# Substitutions at a minibinder's interface with a Dyella DUF4189 protein

Target, the DUF4189 domain-containing protein from Dyella: MNKNMIKWIIGATLLLVTTLTHAQAGPCPPGMSEYPGSNGIPSCGPLRSDYEQPKGYWADQWAAVARSNNGTDGFALDQPNEETAKQASLENCTVMGGTQCAVEVTYKNTCIAVAKGVDEAGQAHSTISTAGTPRGAMKEALKTCKKTSEKHSCQLSGIACGLPKWVSY

Starting minibinder, 63 residues: SRGAELIILDENIFRVVGRDFVYEFEFDPETNLYTETDLADEDKTEYILTPQAAKSLVDWLLQ

Predicted structure:
């Protein structure tokens, strides 16, 4: 993940901590803005800045998992919308030899990891987890797999990301 | 692209190298599985991946 994307993910939280300053013309001192107050008395507070315009936007991207009845999965990554992610996952499931493929999940703006394992009774289990990075999703999927399966049987069987894409004007 | 580079070490070993990571993938033909390790990570955590999972991860990193 590049530093700009990290700042975006953390930035929603950090905007609440940033060094916003106050300015207001009128009854407030320089450096403050007027806000509605109690009993009709105005209050003074932080400056508002609205002169910065974005030079682009973050477009959603989608990932999907399709499952078959014969144990093959299909994955879609970096799709522009949910419907294309569904269609790509189904196509990939079929191309990989899956039969009766059906979409199990779609997610936007995350990574999906699938882990598979076998319990003490020999029964197969599958776990799907999400996280903001592929390795984060891999870690969570294996952690969950080890709760329900023999830990030596757990392996990652799929990884698919759809993370936001910067689109410049 | 994410800036990662693919480096082939031999028939069954390759690396995907980015600014903050060095992922080494080793294929075991007896199990048909990959072991992935981040060589830049102090803990050297290993992940076991099917060929499909390894391909998906590598493709995504190289975009």
């Amino acid at each position: 993940m590049n530093k700009n994307m990290i700042k975006w993910i953390i930035g929603a939280t950090l905007l609440l901590v940033t060094t916003l300053t106050h300015a207001q013309a009128g009854p407030c001192p320089p450096g403050m803005s007027e806000y509605p107050g109690s009993n009709g008395i105005p209050s003074c507070g932080p400056l508002r800045s609205d002169y910065e315009q974005p030079k682009g936007y973050w477009a959603d991207q989608w990932a999907a998992v399709a499952r078959s009845n014969n144990g093959t999965d299909g994955f879609a990554l970096d799709q522009p919308n949910e419907e294309t992610a569904k269609q790509a996952s189904l196509e990939n499931c079929t191309v990989m030899g899956g039969t009766q493929c059906a979409v199990e999940v779609t997610y936007k703006n995350t990574c999906i990891a699938v882990a598979k394992g076998v319990d003490e009774a020999g029964q197969a289990h599958s776990t799907i987890s999400t996280a903001g990075t592929p390795r984060g999703a891999m870690k969570e999927a294996l952690k969950t797999c080890k709760k329900t399966s023999e830990k030596h049987s757990c392996q990652l069987s799929g990884i698919a990301c759809g993370l936001p894409k910067w689109v410049s004007y | 692209s994410r800036g990662a580079e693919l480096i082939i070490l031999d028939e069954n070993i390759f690396r995907v190298v980015g600014r903050d990571f060095v992922y080494e993938f080793e294929f075991d033909p007896e199990t048909n599985l990959y072991t992935e390790t981040d060589l830049a990570d102090e803990d050297k955590t290993e992940y076991i991946l099917t060929p499909q999972a390894a391909k998906s991860l590598v493709d995504w990193l190289l975009q």

The site combines a target strand, Q155 to I159, with a helix bearing R135, M138, K139 and L142. Beside them, target F75, L77, P134, C161 and L163 form a nonpolar patch bordered by D78. The binder pairs its fifth strand with the target strand and lays its helix across the patch.

Every structure and outcome here is computed, and no affinity is measured. Each mutant carries binder substitutions and is compared with the reference, the best design so far.

## The binder helix and the strand pairing

The first mutant is S56Q+Q63R. In the binder helix, S56 only grazes target I159, while the terminal Q63 brushes target L77 and D78. Predicted affinity is higher, and both substitutions enter the reference. Q56 lies against target F75, G158 and I159 and hydrogen-bonds to the I159 backbone. R63 takes over binder R2's salt bridge to target D78. Either fuller packing or the new charge pair could be responsible.

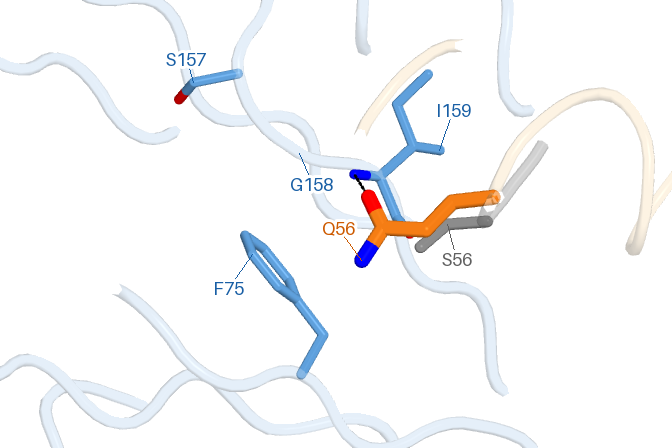
S56Q beside target F75, G158 and I159, with the old side chain gray, the new one orange and target residues blue. Throughout, dashed lines are the polar contacts of just the one model drawn; the text counts only contacts that most of the models share.

D38E lengthens an acid on the binder's fourth strand that scarcely reaches target R135. Predicted affinity is essentially unchanged, so D38 stays. E38 forms salt bridges with target R135 and K139, while binder L57 loses target M138. The new ion pairs may only just repay the cost of shedding water.

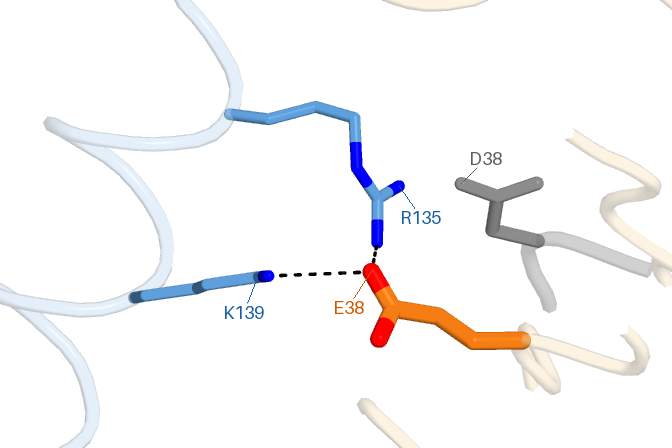
D38E with target R135 and K139.

L49M alters a fifth-strand residue resting on target L156. The mutant has higher predicted affinity and becomes the reference. M49 touches the same residue, while binder T50 loses a hydrogen bond to target L156 and binder L57 loses target M138. Flexible methionine may fit more comfortably, but the contacts do not explain the gain.

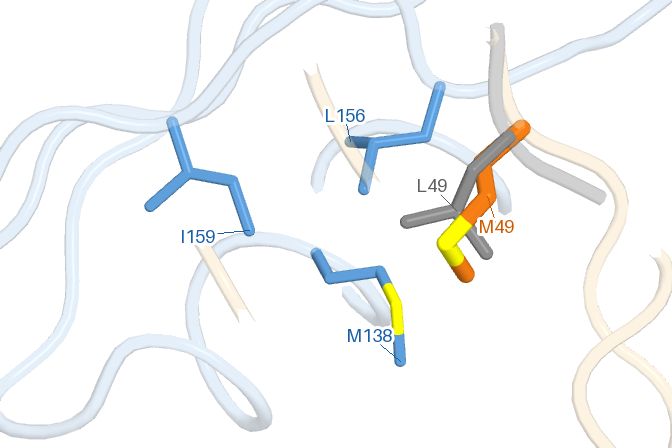
L49M among target M138, L156 and I159.

M49L+Q56S restores two starting residues, where M49 touches target L156 and Q56 touches target G158 and I159. Predicted affinity is lower, and the reference stands. L49 still meets target L156, and S56 keeps the hydrogen bond to the target I159 backbone but loses the packing. Undoing L49M could account for the drop, although the smaller serine may contribute.

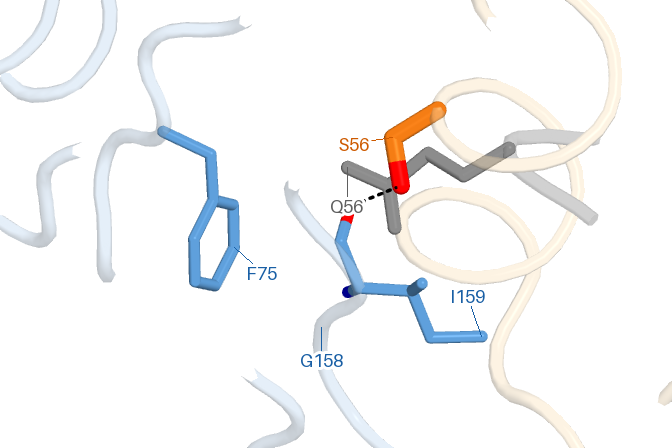
Q56S near target F75, G158 and I159.

## The binder sheet facing target R135 and L156

Y47D+T50I changes two residues flanking the strand pairing. Y47 covers target M138, K139 and L142, while T50 hydrogen-bonds to the backbone of target L156 and S157. Predicted affinity is far lower, and neither substitution is kept. The mutant cannot be placed reliably on the target. Aspartate probably suits the largely nonpolar surface poorly, and isoleucine lacks threonine's hydroxyl, but their effects cannot be separated.

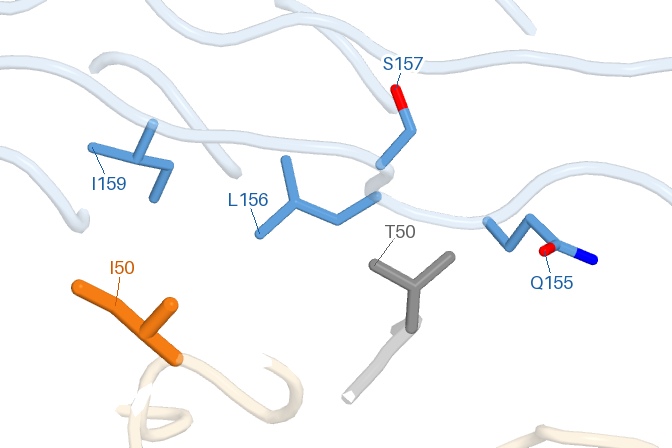
T50I overlaid on the reference pose, with target Q155, L156, S157 and I159.

E36R reverses the charge of a fourth-strand residue that forms a salt bridge with target R135. On its own it makes predicted affinity far lower, so E36 stays. No dependable binding geometry emerges. The likely cause is that an attraction to target R135 becomes a repulsion.

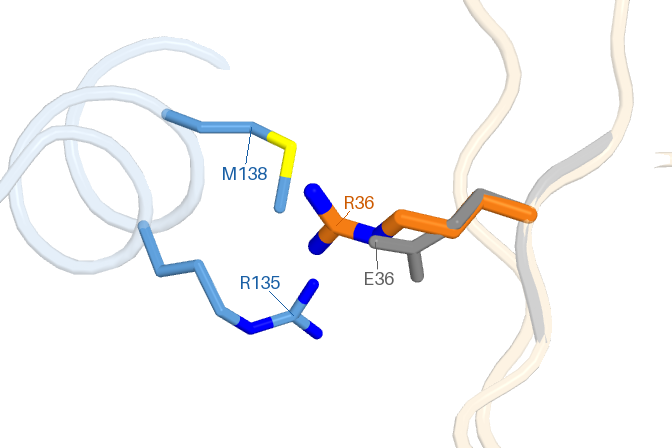
E36R overlaid on the reference pose, beside target R135 and M138.

In E36P+T50V, proline replaces the partner of target R135, and valine replaces the threonine bonded to target L156 and S157. Predicted affinity is again far lower, and the mutant is set aside. Its placement is too uncertain to give contacts. Proline removes the charge and may distort the strand, which could be enough whatever valine does.

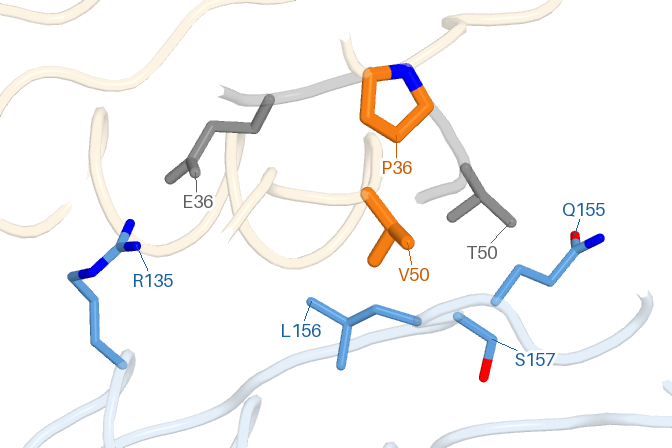
E36P+T50V overlaid on the reference pose, with target R135, Q155, L156 and S157.

## The nonpolar surface and its charged rim

T45E+Q56L changes a loop residue with no lasting target contact, together with the glutamine that touches target G158 and hydrogen-bonds to the I159 backbone. Predicted affinity is higher, and both are carried forward. E45 forms a salt bridge with target K139, and L56 gives up the hydrogen bond to rest on target F75. Binder Y47 adds contacts with target R135 and L156, and binder R2 regains target D78. Burying leucine against an aromatic ring plausibly helps, though this pair alone cannot assign the credit.

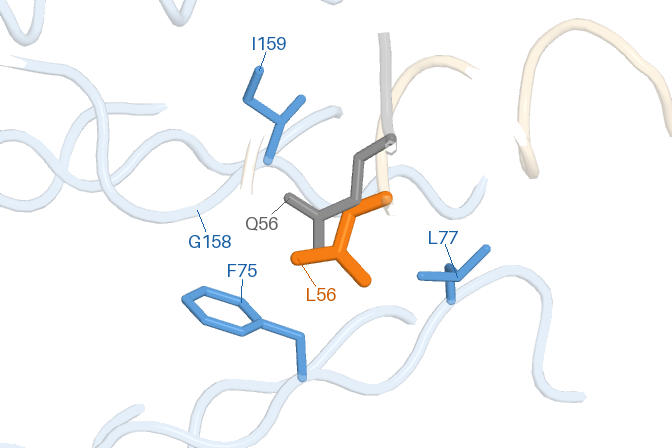
Q56L with target F75, L77, G158 and I159.

I48T+L56G replaces I48, whose backbone pairs with target L156, and removes the side chain lying on target F75. The result is lower predicted affinity, so the reference holds. T48 preserves the backbone pairing, but G56 only skims target I159, and binder E45 loses its salt bridge. Glycine probably costs both packing and helix stability, although a contribution from T48 cannot be excluded.

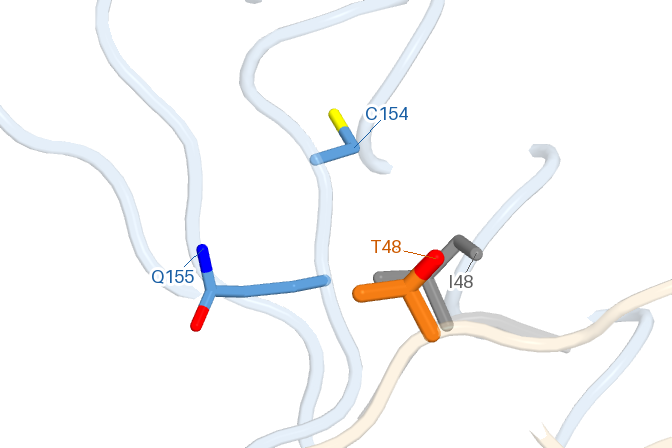
I48T beside target C154 and Q155.

Y23F+R63S takes the hydroxyl off a third-strand ring lying against target R135 and shortens the residue paired with target D78. Predicted affinity is about the same, and neither is adopted. F23 retains the contact, whereas S63 hardly reaches the acid. Both the hydroxyl and the terminal salt bridge appear dispensable.

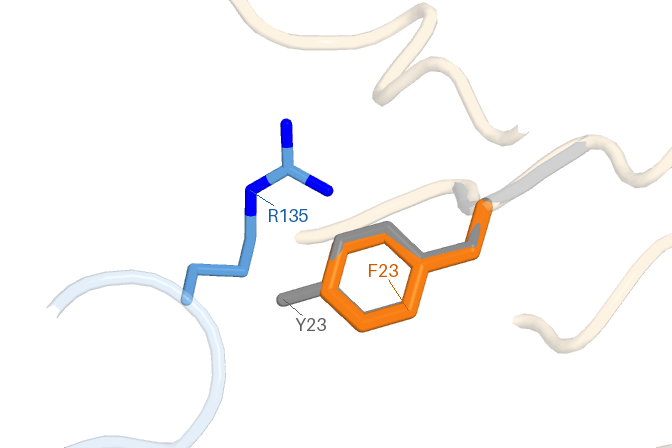
Y23F next to target R135.

M49V+W60F shrinks two nonpolar residues. M49 touches target L156, and W60, in the helix, covers target L77, P134, C161 and L163 while hydrogen-bonding to D78. Predicted affinity comes out far lower, and both are discarded. V49 and F60 keep those neighbours, but the hydrogen bond disappears, as do binder E45's salt bridge and binder A53's contact with target L156. Smaller side chains may fill the site less completely, with the share of each unresolved.

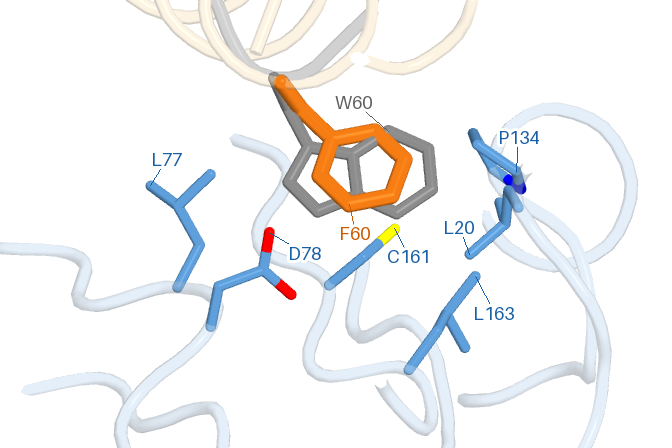
W60F near target L77, D78, P134, C161 and L163, with the reference binder overlaid on the mutant's pose.

R63L puts a nonpolar side chain in place of the arginine paired with target D78. Predicted affinity holds level, and R63 remains. L63 makes no persistent target contact, while binder L56 picks up target I159. A salt bridge at a mobile chain end is probably worth little.

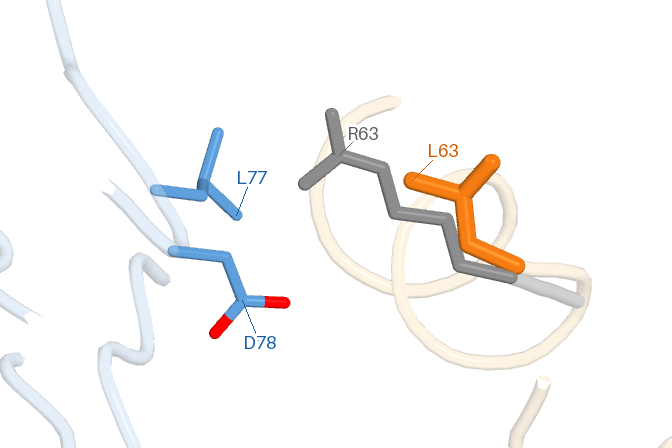
R63L with target L77 and D78.

E45T+R63Q returns the partners of target K139 and D78 to their starting identities. There is no appreciable change in predicted affinity, and the reference is retained. Both salt bridges vanish, and binder L56 again reaches target I159. This suggests that leucine supplies most of the earlier gain from T45E+Q56L.

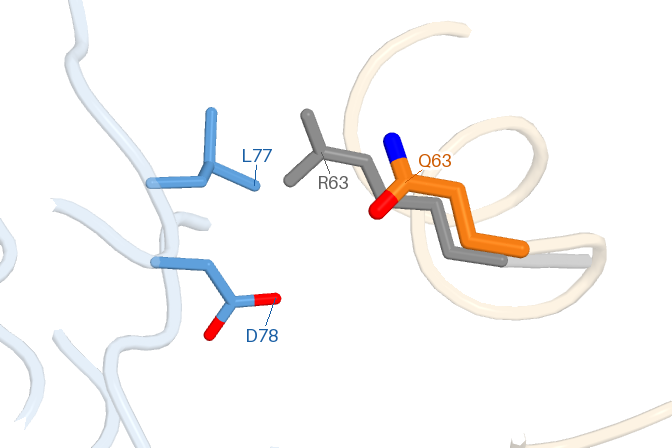
R63Q with target L77 and D78.

M49F introduces a ring where methionine meets target L156. Predicted affinity is similar, so M49 stays. F49 reaches target M138 and I159 as well, but binder Y47 loses target L156, binder L57 loses target M138, and binder E45 loses its salt bridge. The ring seems to redistribute packing among neighbours without a net gain.

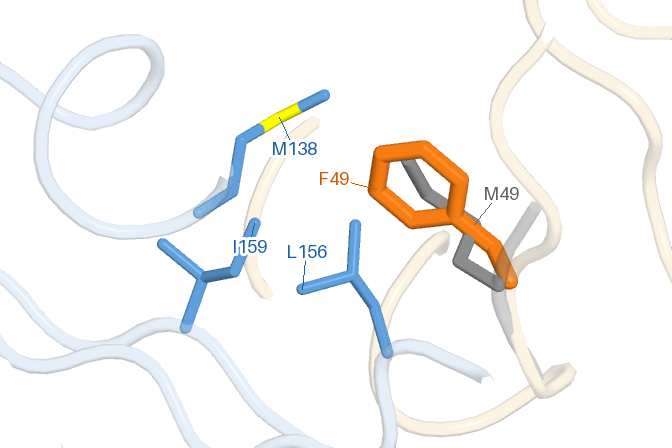
M49F among target M138, L156 and I159.

L56V shortens the helix residue resting on target F75. The mutant roughly matches the reference in predicted affinity and is not kept. The binder shifts, bringing V56 against target L77 and I159 and moving binder E45's salt bridge from target K139 to K146. The nonpolar patch apparently accommodates more than one aliphatic shape.

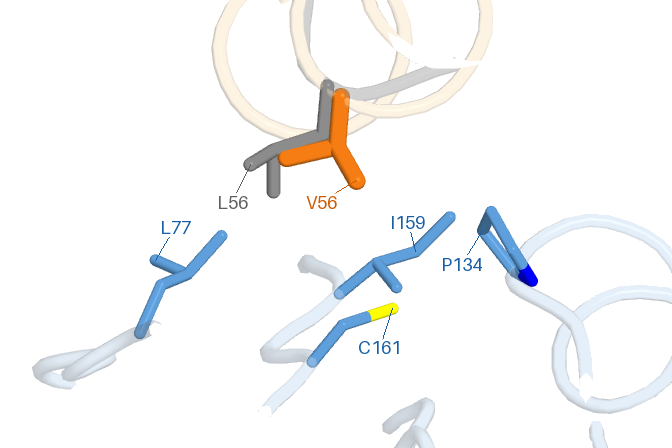
L56V near target L77, P134, I159 and C161, with the reference binder overlaid on the mutant's pose.

D38R+E45H replaces two acids, one grazing target R135 and the other paired with target K139. Predicted affinity is far lower, leaving the reference in place. Neither new residue holds a target contact, the binder moves, and its Q52 loses target D73, F75 and M96. Since threonine is tolerated at position 45, a positive charge near target R135 is the likelier cause, though it is not tested alone.

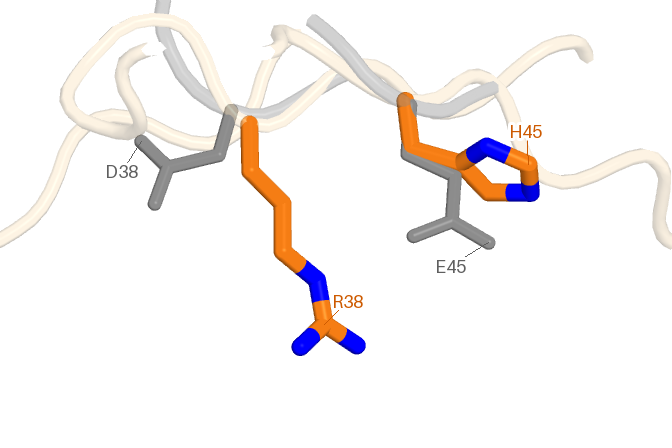
D38R+E45H, with the reference binder overlaid on the mutant's pose.

## The whole interface

The best design carries T45E+L49M+S56L+Q63R relative to the start. Its predicted affinity is far higher, and its interface is modelled with confidence.

Final sequence: SRGAELIILDENIFRVVGRDFVYEFEFDPETNLYTETDLADEDKEEYIMTPQAAKLLVDWLLR

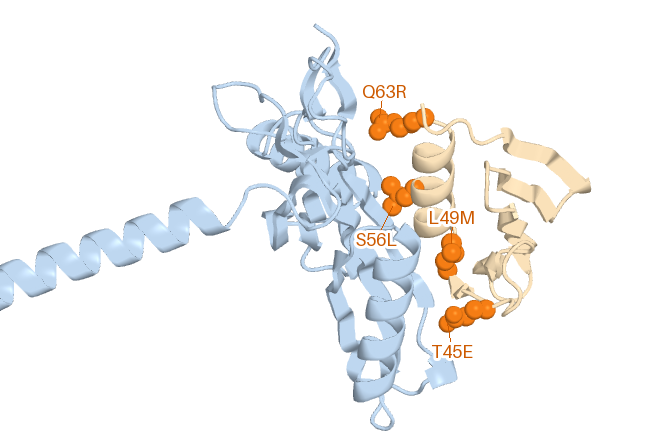
The final complex, with the target pale blue, the binder pale orange and side chains that differ from the start as orange spheres.

The predictions favor a binder that pairs the backbone of positions 48 and 50 with target L156 and offers an acid at 36 to target R135. They favor methionine over leucine at binder position 49, with phenylalanine about as good as methionine, and an aliphatic residue such as leucine or valine at 56. Binder Y47, T50 and W60 are worth preserving for their packing and hydrogen bonds, although each is changed only alongside another residue.

Extra salt bridges from binder positions 38, 45 and 63 add little predicted affinity, and position 23 accepts tyrosine or phenylalanine. The predictions argue against positive charge facing target R135, and against combinations that put glycine in the binder helix, put proline in its sheet or shrink the large side chains at 47, 49 and 60.